The target was a TerB family tellurite resistance protein from an Ignavibacteria bacterium, possibly a single domain of it.

Target sequence: MFTQDESNYLRGLIILAAVDRDITESERRFIMDIGKKLGFERRYCAESIEGVLNNEYLDQTIPVFSNPNTAEKFLQDCYRLAMVDNQLNFKEASWINVVAINNNILHVEFMEDS

The binder was a 69-residue minibinder with this starting sequence: NPLTPEEEKERYIMFLLNIIEHLTIKLDQVKAEDPSSEEAAAEKEKQIRELREAIKKYKAKLSATIASP

The site comprised a largely helical stretch of the target from Y79 to I101 and the following loop, L106 to E112. The binder's first helix lay mainly against the former, and its second helix against the loop. All structures and outcomes here are computational predictions, and real binding may differ. Each step made substitutions in the template, the best design up to that point.

## Step 1: R11L, N18I and Y58A

Binder R11 rested on target M83 and hydrogen-bonded to the L88 backbone. Binder N18 touched A93 and hydrogen-bonded to S94 and N97, while binder Y58 lay against H107 and bonded to the V108 backbone. Replacing all three gave a large predicted loss. The variant could not be placed reliably, perhaps because none of the new side chains could form hydrogen bonds.

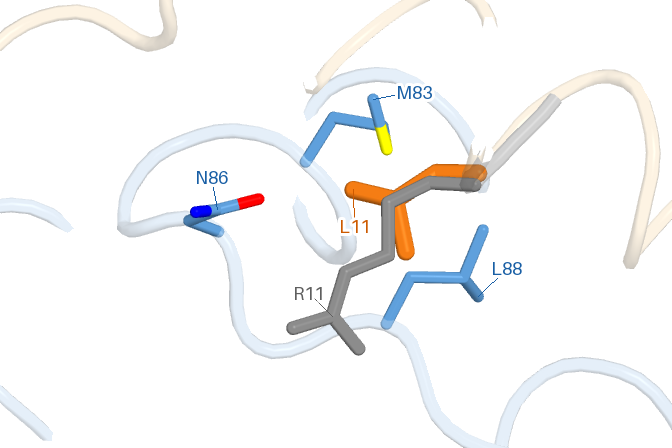
R11L overlaid on the template's pose near target M83, N86 and L88, with the old side chain gray, the new one orange and target residues blue. Here and below, any dashes link polar atoms that lie close in one sampled model; a bond that most other predictions lack is treated as absent in the text.

## Step 2: N18A

Binder N18, hydrogen-bonded to target S94 and N97, was changed alone to alanine. Predicted affinity fell sharply, and no dependable binding mode emerged. The starting design seemed to rely on this amide to position its first helix.

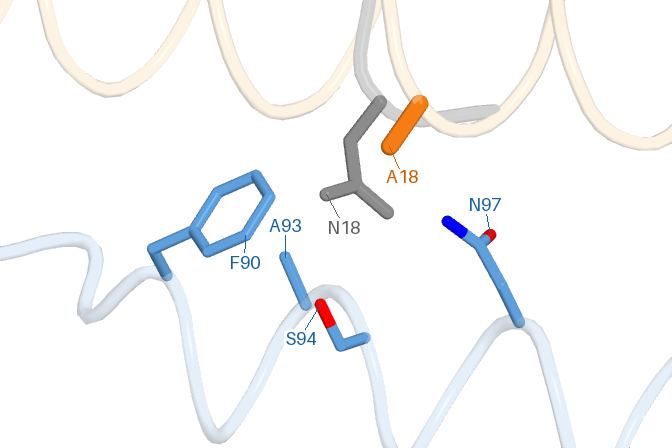
N18A beside target F90, A93, S94 and N97.

## Step 3: L23I

Binder L23, which only grazed target L106, became isoleucine. This was predicted to be very harmful, leaving the binder's placement uncertain. So light a contact does not explain the result, although isoleucine's branch near the backbone may have disturbed the binder's own packing.

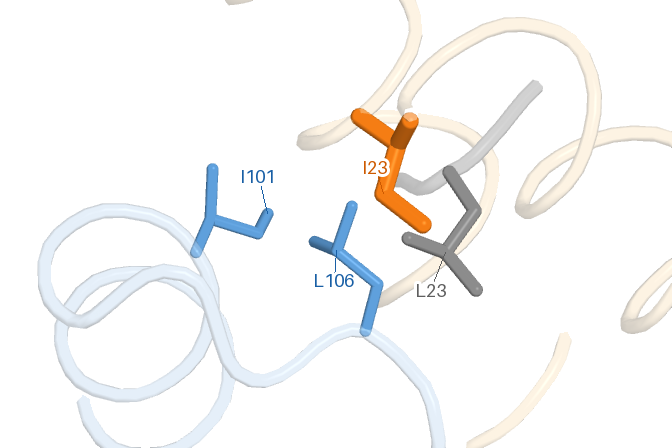
L23I near target I101 and L106.

## Step 4: E50K

E50K reversed a charge on the binder's second helix, at a residue that just brushed target L106. Predicted affinity rose greatly, and the variant became the template.

K50 made no closer contact, but the binder shifted. Its R11 left target M83 for a salt bridge with D113, Y12 moved from Y79 to E112, F15 gained M111, and L3 left N86. The target's tail is rich in acidic residues, so a less negative binder plausibly suited it better.

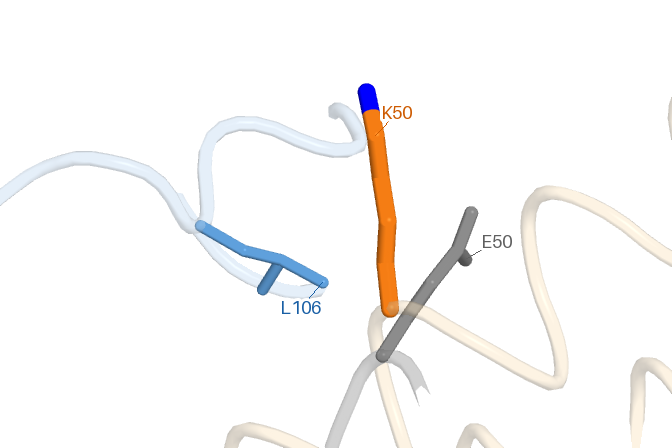
E50K near target L106.

## Step 5: R11K, M14V and L51Y

Binder R11 now paired with target D113 and bonded to the S114 backbone, binder M14 skimmed F90, and binder L51 sat against L106. The three substitutions brought a large predicted loss and were discarded.

In a shifted pose, K11 lay on M83 and L88 without the arginine's polar bonds, V14 scarcely reached L88, and Y51 stayed on L106. Shorter side chains at 11 and 14 may have fitted less well, but no single cause could be separated.

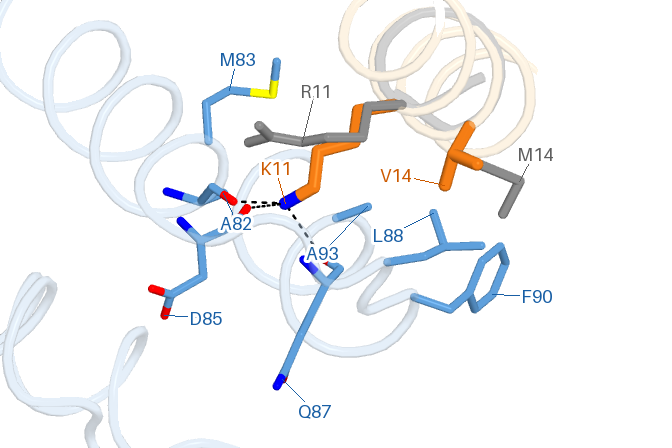
R11K and M14V, with the old binder laid onto the new pose, near target M83, L88, F90 and A93.

## Step 6: N18A with K50 present

In the template, binder N18 touched target F90 and hydrogen-bonded to S94. Alanine was predicted to be very harmful here too, and the complex had no reliable arrangement. K50 apparently had not relieved the dependence on the asparagine.

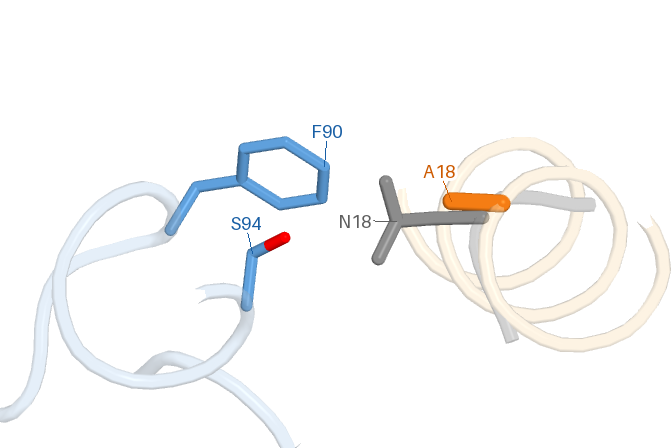
N18A overlaid on the template's pose beside target F90 and S94.

## Step 7: I19G

Binder I19 lay against target N97 and F110, and glycine removed its side chain entirely. The result was a predicted gain, and G19 was carried forward.

G19 hardly met N97, but the binder moved again. Its L3 returned to target N86 and R11 settled on M83 and L88, while the D113 salt bridge and the contacts of Y12 and F15 with E112 disappeared. Glycine usually destabilizes a helix, so the benefit may have come from clearing bulk that hindered a better fit.

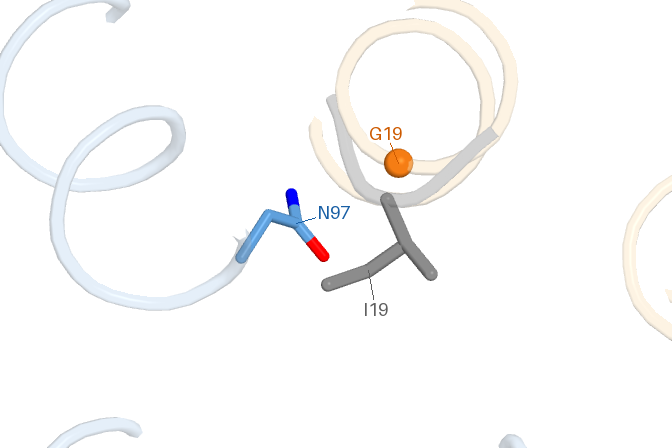
I19G beside target N97, with the old binder laid onto the new pose.

## Step 8: N18A, H22Q and K57R

Binder N18 now touched target A93 and hydrogen-bonded to S94 and N97. Binder H22 bonded to S94 and also contacted N97 and V98, while binder K57 had no lasting partner. With the three substitutions predicted affinity rose, and all entered the template.

A18 nestled against F90 and A93, Q22 lay on N97 and V98, and R57 brushed V108. Binder M14 and E21 also gained contact with F90, so nonpolar packing may have replaced the lost hydrogen bonds. No one substitution could be credited. Yet alanine, twice predicted to be harmful, was now accommodated, perhaps because G19 or Q22 had changed its surroundings.

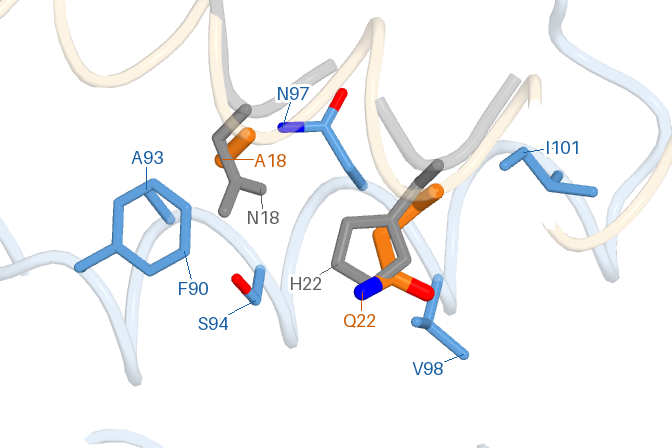
N18A and H22Q facing target F90, A93, S94, N97, V98 and I101.

## Step 9: K26M

Binder K26, resting on target I101, was replaced by methionine. Predicted affinity stayed about level, and the template was kept. M26 held the same contact, though binder L51 slipped off L106 and K61 lay less closely on E109. Lysine's hydrocarbon stem probably already supplied what I101 needed.

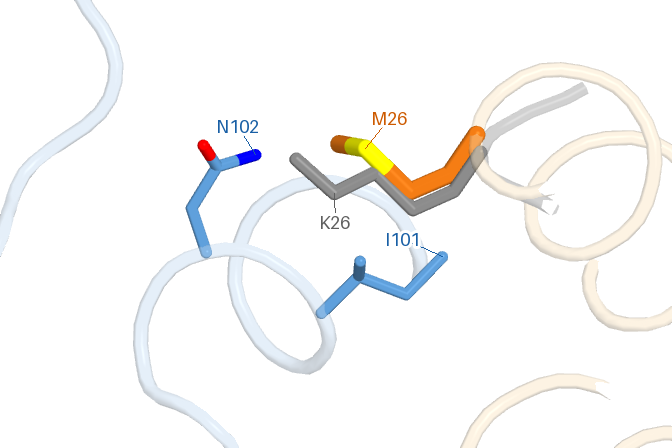
K26M near target I101 and N102.

## Step 10: A18V

Binder A18, against target F90 and A93, was enlarged to valine. The substitution was predicted to be harmless but offered no advance, so alanine stayed. V18 additionally reached S94, while binder M14 and E21 lost F90 and M14 gained A93. The extra bulk seemed merely to trade contacts.

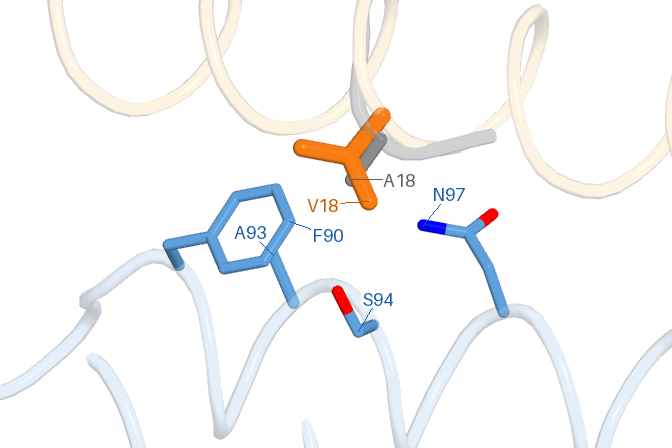
A18V among target F90, A93, S94 and N97.

## Step 11: K61R

Binder K61 lay against target V108 and E109, forming a salt bridge with the latter. Arginine produced neither a predicted gain nor a loss, and was not adopted. R61 bridged to both E109 and E112, suggesting that either positive side chain served this acidic patch.

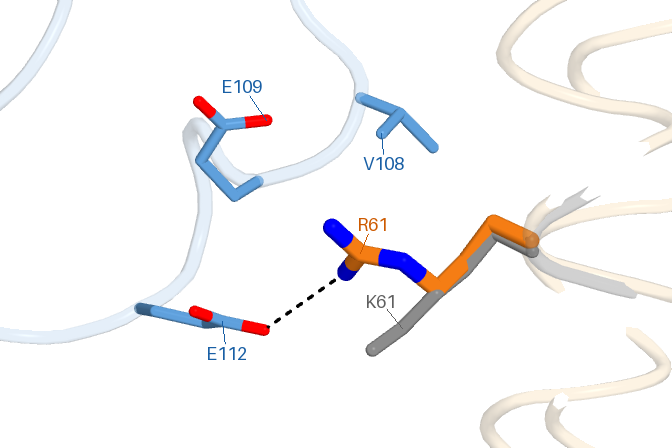
K61R near target V108, E109 and E112.

## Step 12: Q22E

Binder Q22, touching target N97 and V98, became glutamate. Predicted affinity was essentially unchanged, and Q22 remained. E22 kept those partners and added S94, and binder R57 bonded to the L106 backbone. The similar shapes of the two residues probably mattered more than charge.

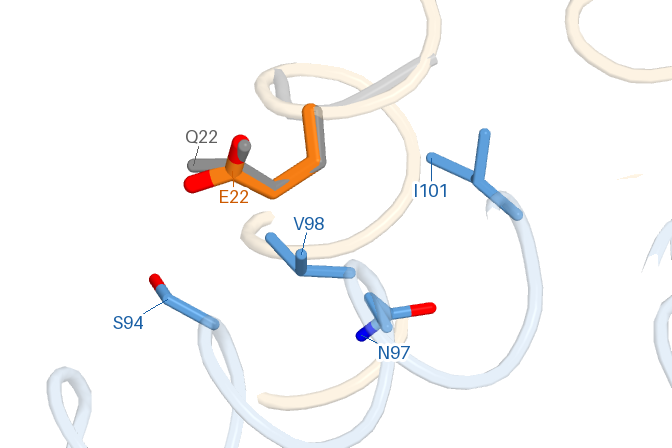
Q22E facing target S94, N97, V98 and I101.

## Step 13: F15L, A18L and K50H

Binder F15 was surrounded by target Y79, A93, I96, N97, F110 and M111. Binder A18 touched F90 and A93, and binder K50 grazed L106. Together the substitutions caused a large predicted loss and were dropped.

L15 gained L88 but no longer reached I96 or F110. L18 and H50 kept their predecessors' partners, while binder E21 lost F90 and K61 switched from E109 to E112. An underfilled hydrophobic pocket was a likely cause, though crowding at 18 or the weaker charge at 50 could have contributed.

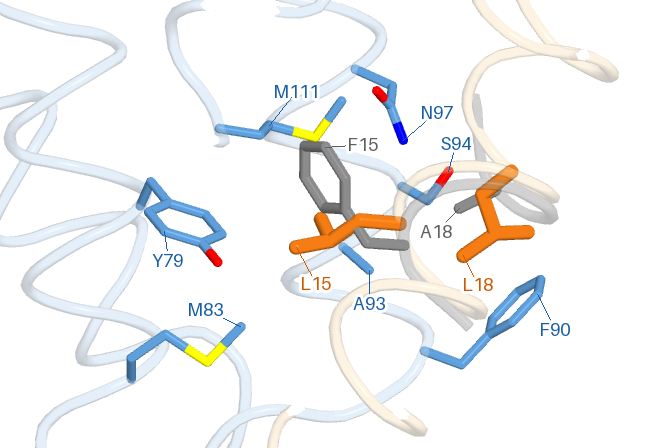
F15L and A18L near target Y79, F90, A93, N97 and M111.

## Step 14: L3D, A18E and R57L

Binder L3 touched target N86, binder A18 sat on F90 and A93, and binder R57 skimmed V108. Predicted affinity fell steeply with these substitutions, and none was retained.

D3 stayed on N86, E18 added a hydrogen bond to S94, and L57 met H107. Binder E21 again lost F90, and K61 again exchanged E109 for E112. Each substitution made the binder more negative, which may have outweighed the new contacts on this acidic target. Placing a carboxylate beside F90 may also have been costly.

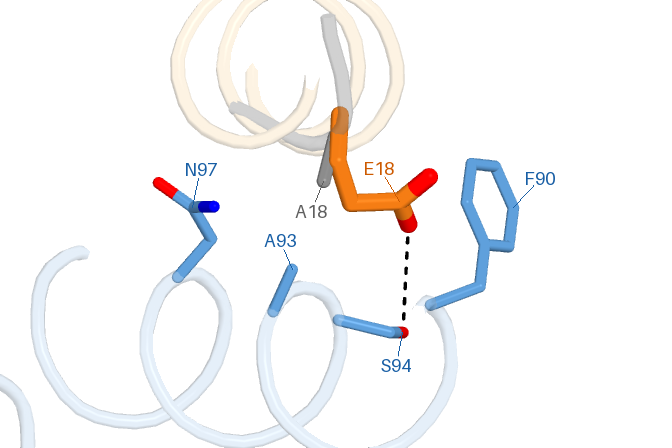
A18E among target F90, A93, S94 and N97.

## Step 15: L16Q

Binder L16, in only glancing contact with target V108, was changed to glutamine. This was predicted to be neutral, and the template stood. Q16 had no steady partner, while binder Y12 gained a hydrogen bond to E112. Position 16 appeared peripheral to the interface.

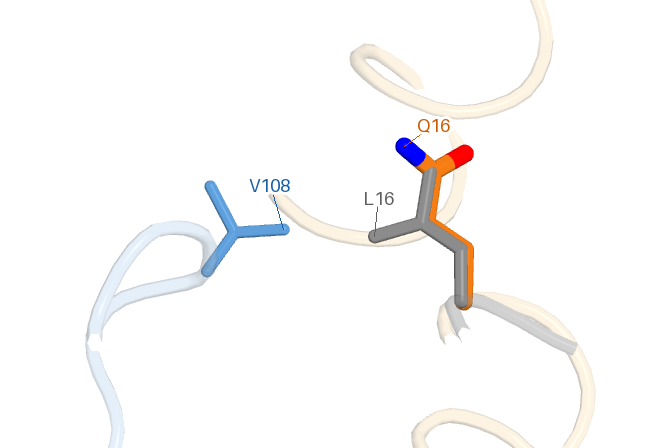
L16Q near target V108.

## Step 16: L3M, E21G and K61D

Binder L3 rested on target N86 and binder E21 on F90, while binder K61 touched V108 and paired with E109. The combination was predicted to be very harmful and was set aside. No trustworthy pose was found. D61 would be expected to repel E109 and E112, but G21 might also have weakened a helix that already contained G19.

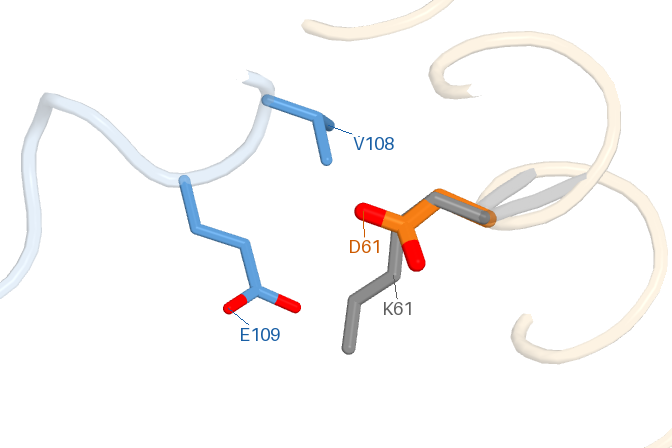
K61D overlaid on the template's pose near target V108 and E109.

## Step 17: E21S

Binder E21, lying against target F90, was shortened to serine. Predicted affinity barely moved, and E21 was kept. S21 made no steady contact with the target, so this contact with F90 seemed dispensable, and its disappearance alone was unlikely to explain the earlier predicted losses.

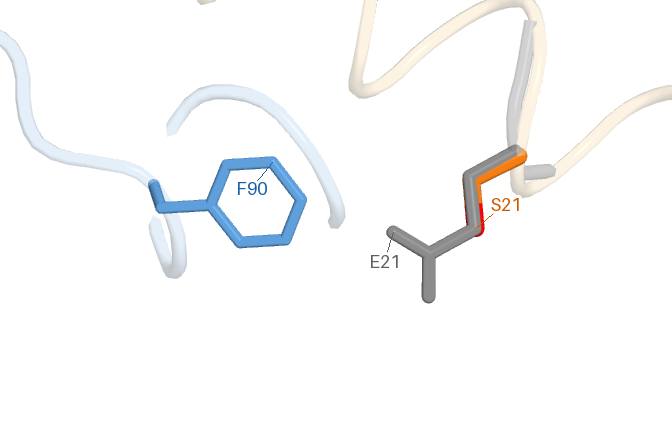
E21S near target F90.

## The final design and the target's preferences

The best design came from step 8 and carried N18A, I19G, H22Q, E50K and K57R. Its interface was modelled with confidence, and its predicted affinity was far above that of the starting design.

Final sequence: NPLTPEEEKERYIMFLLAGIEQLTIKLDQVKAEDPSSEEAAAEKEKQIRKLREAIKRYKAKLSATIASP

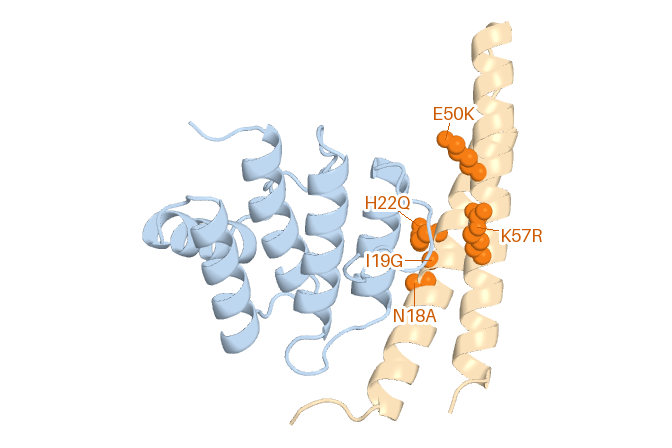
The final complex, with the target pale blue, the binder pale orange and side chains differing from the start as orange spheres.

The predictions favored a largely nonpolar core on the binder's first helix. The aromatic F15 filled the pocket lined by target Y79, I96, F110 and M111, flanked by binder R11 on M83 and L88, Y12 on M111, and M14 on L88 to F90. These residues were never substituted singly, so their importance was inferred mainly from their contacts. Position 19 did better with glycine than isoleucine. Position 18 needed its asparagine in the early templates, but later accepted alanine or valine against F90 and A93. Glutamine or glutamate served at 22, and lysine or methionine at 26, while 16 and 21 tolerated the polar replacements tried.

On the second helix, binder L51 and Y58 covered target L106 and V108, and the predictions favored positive charge: lysine at 50, and lysine or arginine at 61, opposite E109. They argued against isoleucine at 23, at least in the starting design. They also disfavored combinations that shrank F15, put larger leucine or glutamate at 18, stripped the polar groups from R11 and Y58, or placed an acid opposite the target's acidic tail.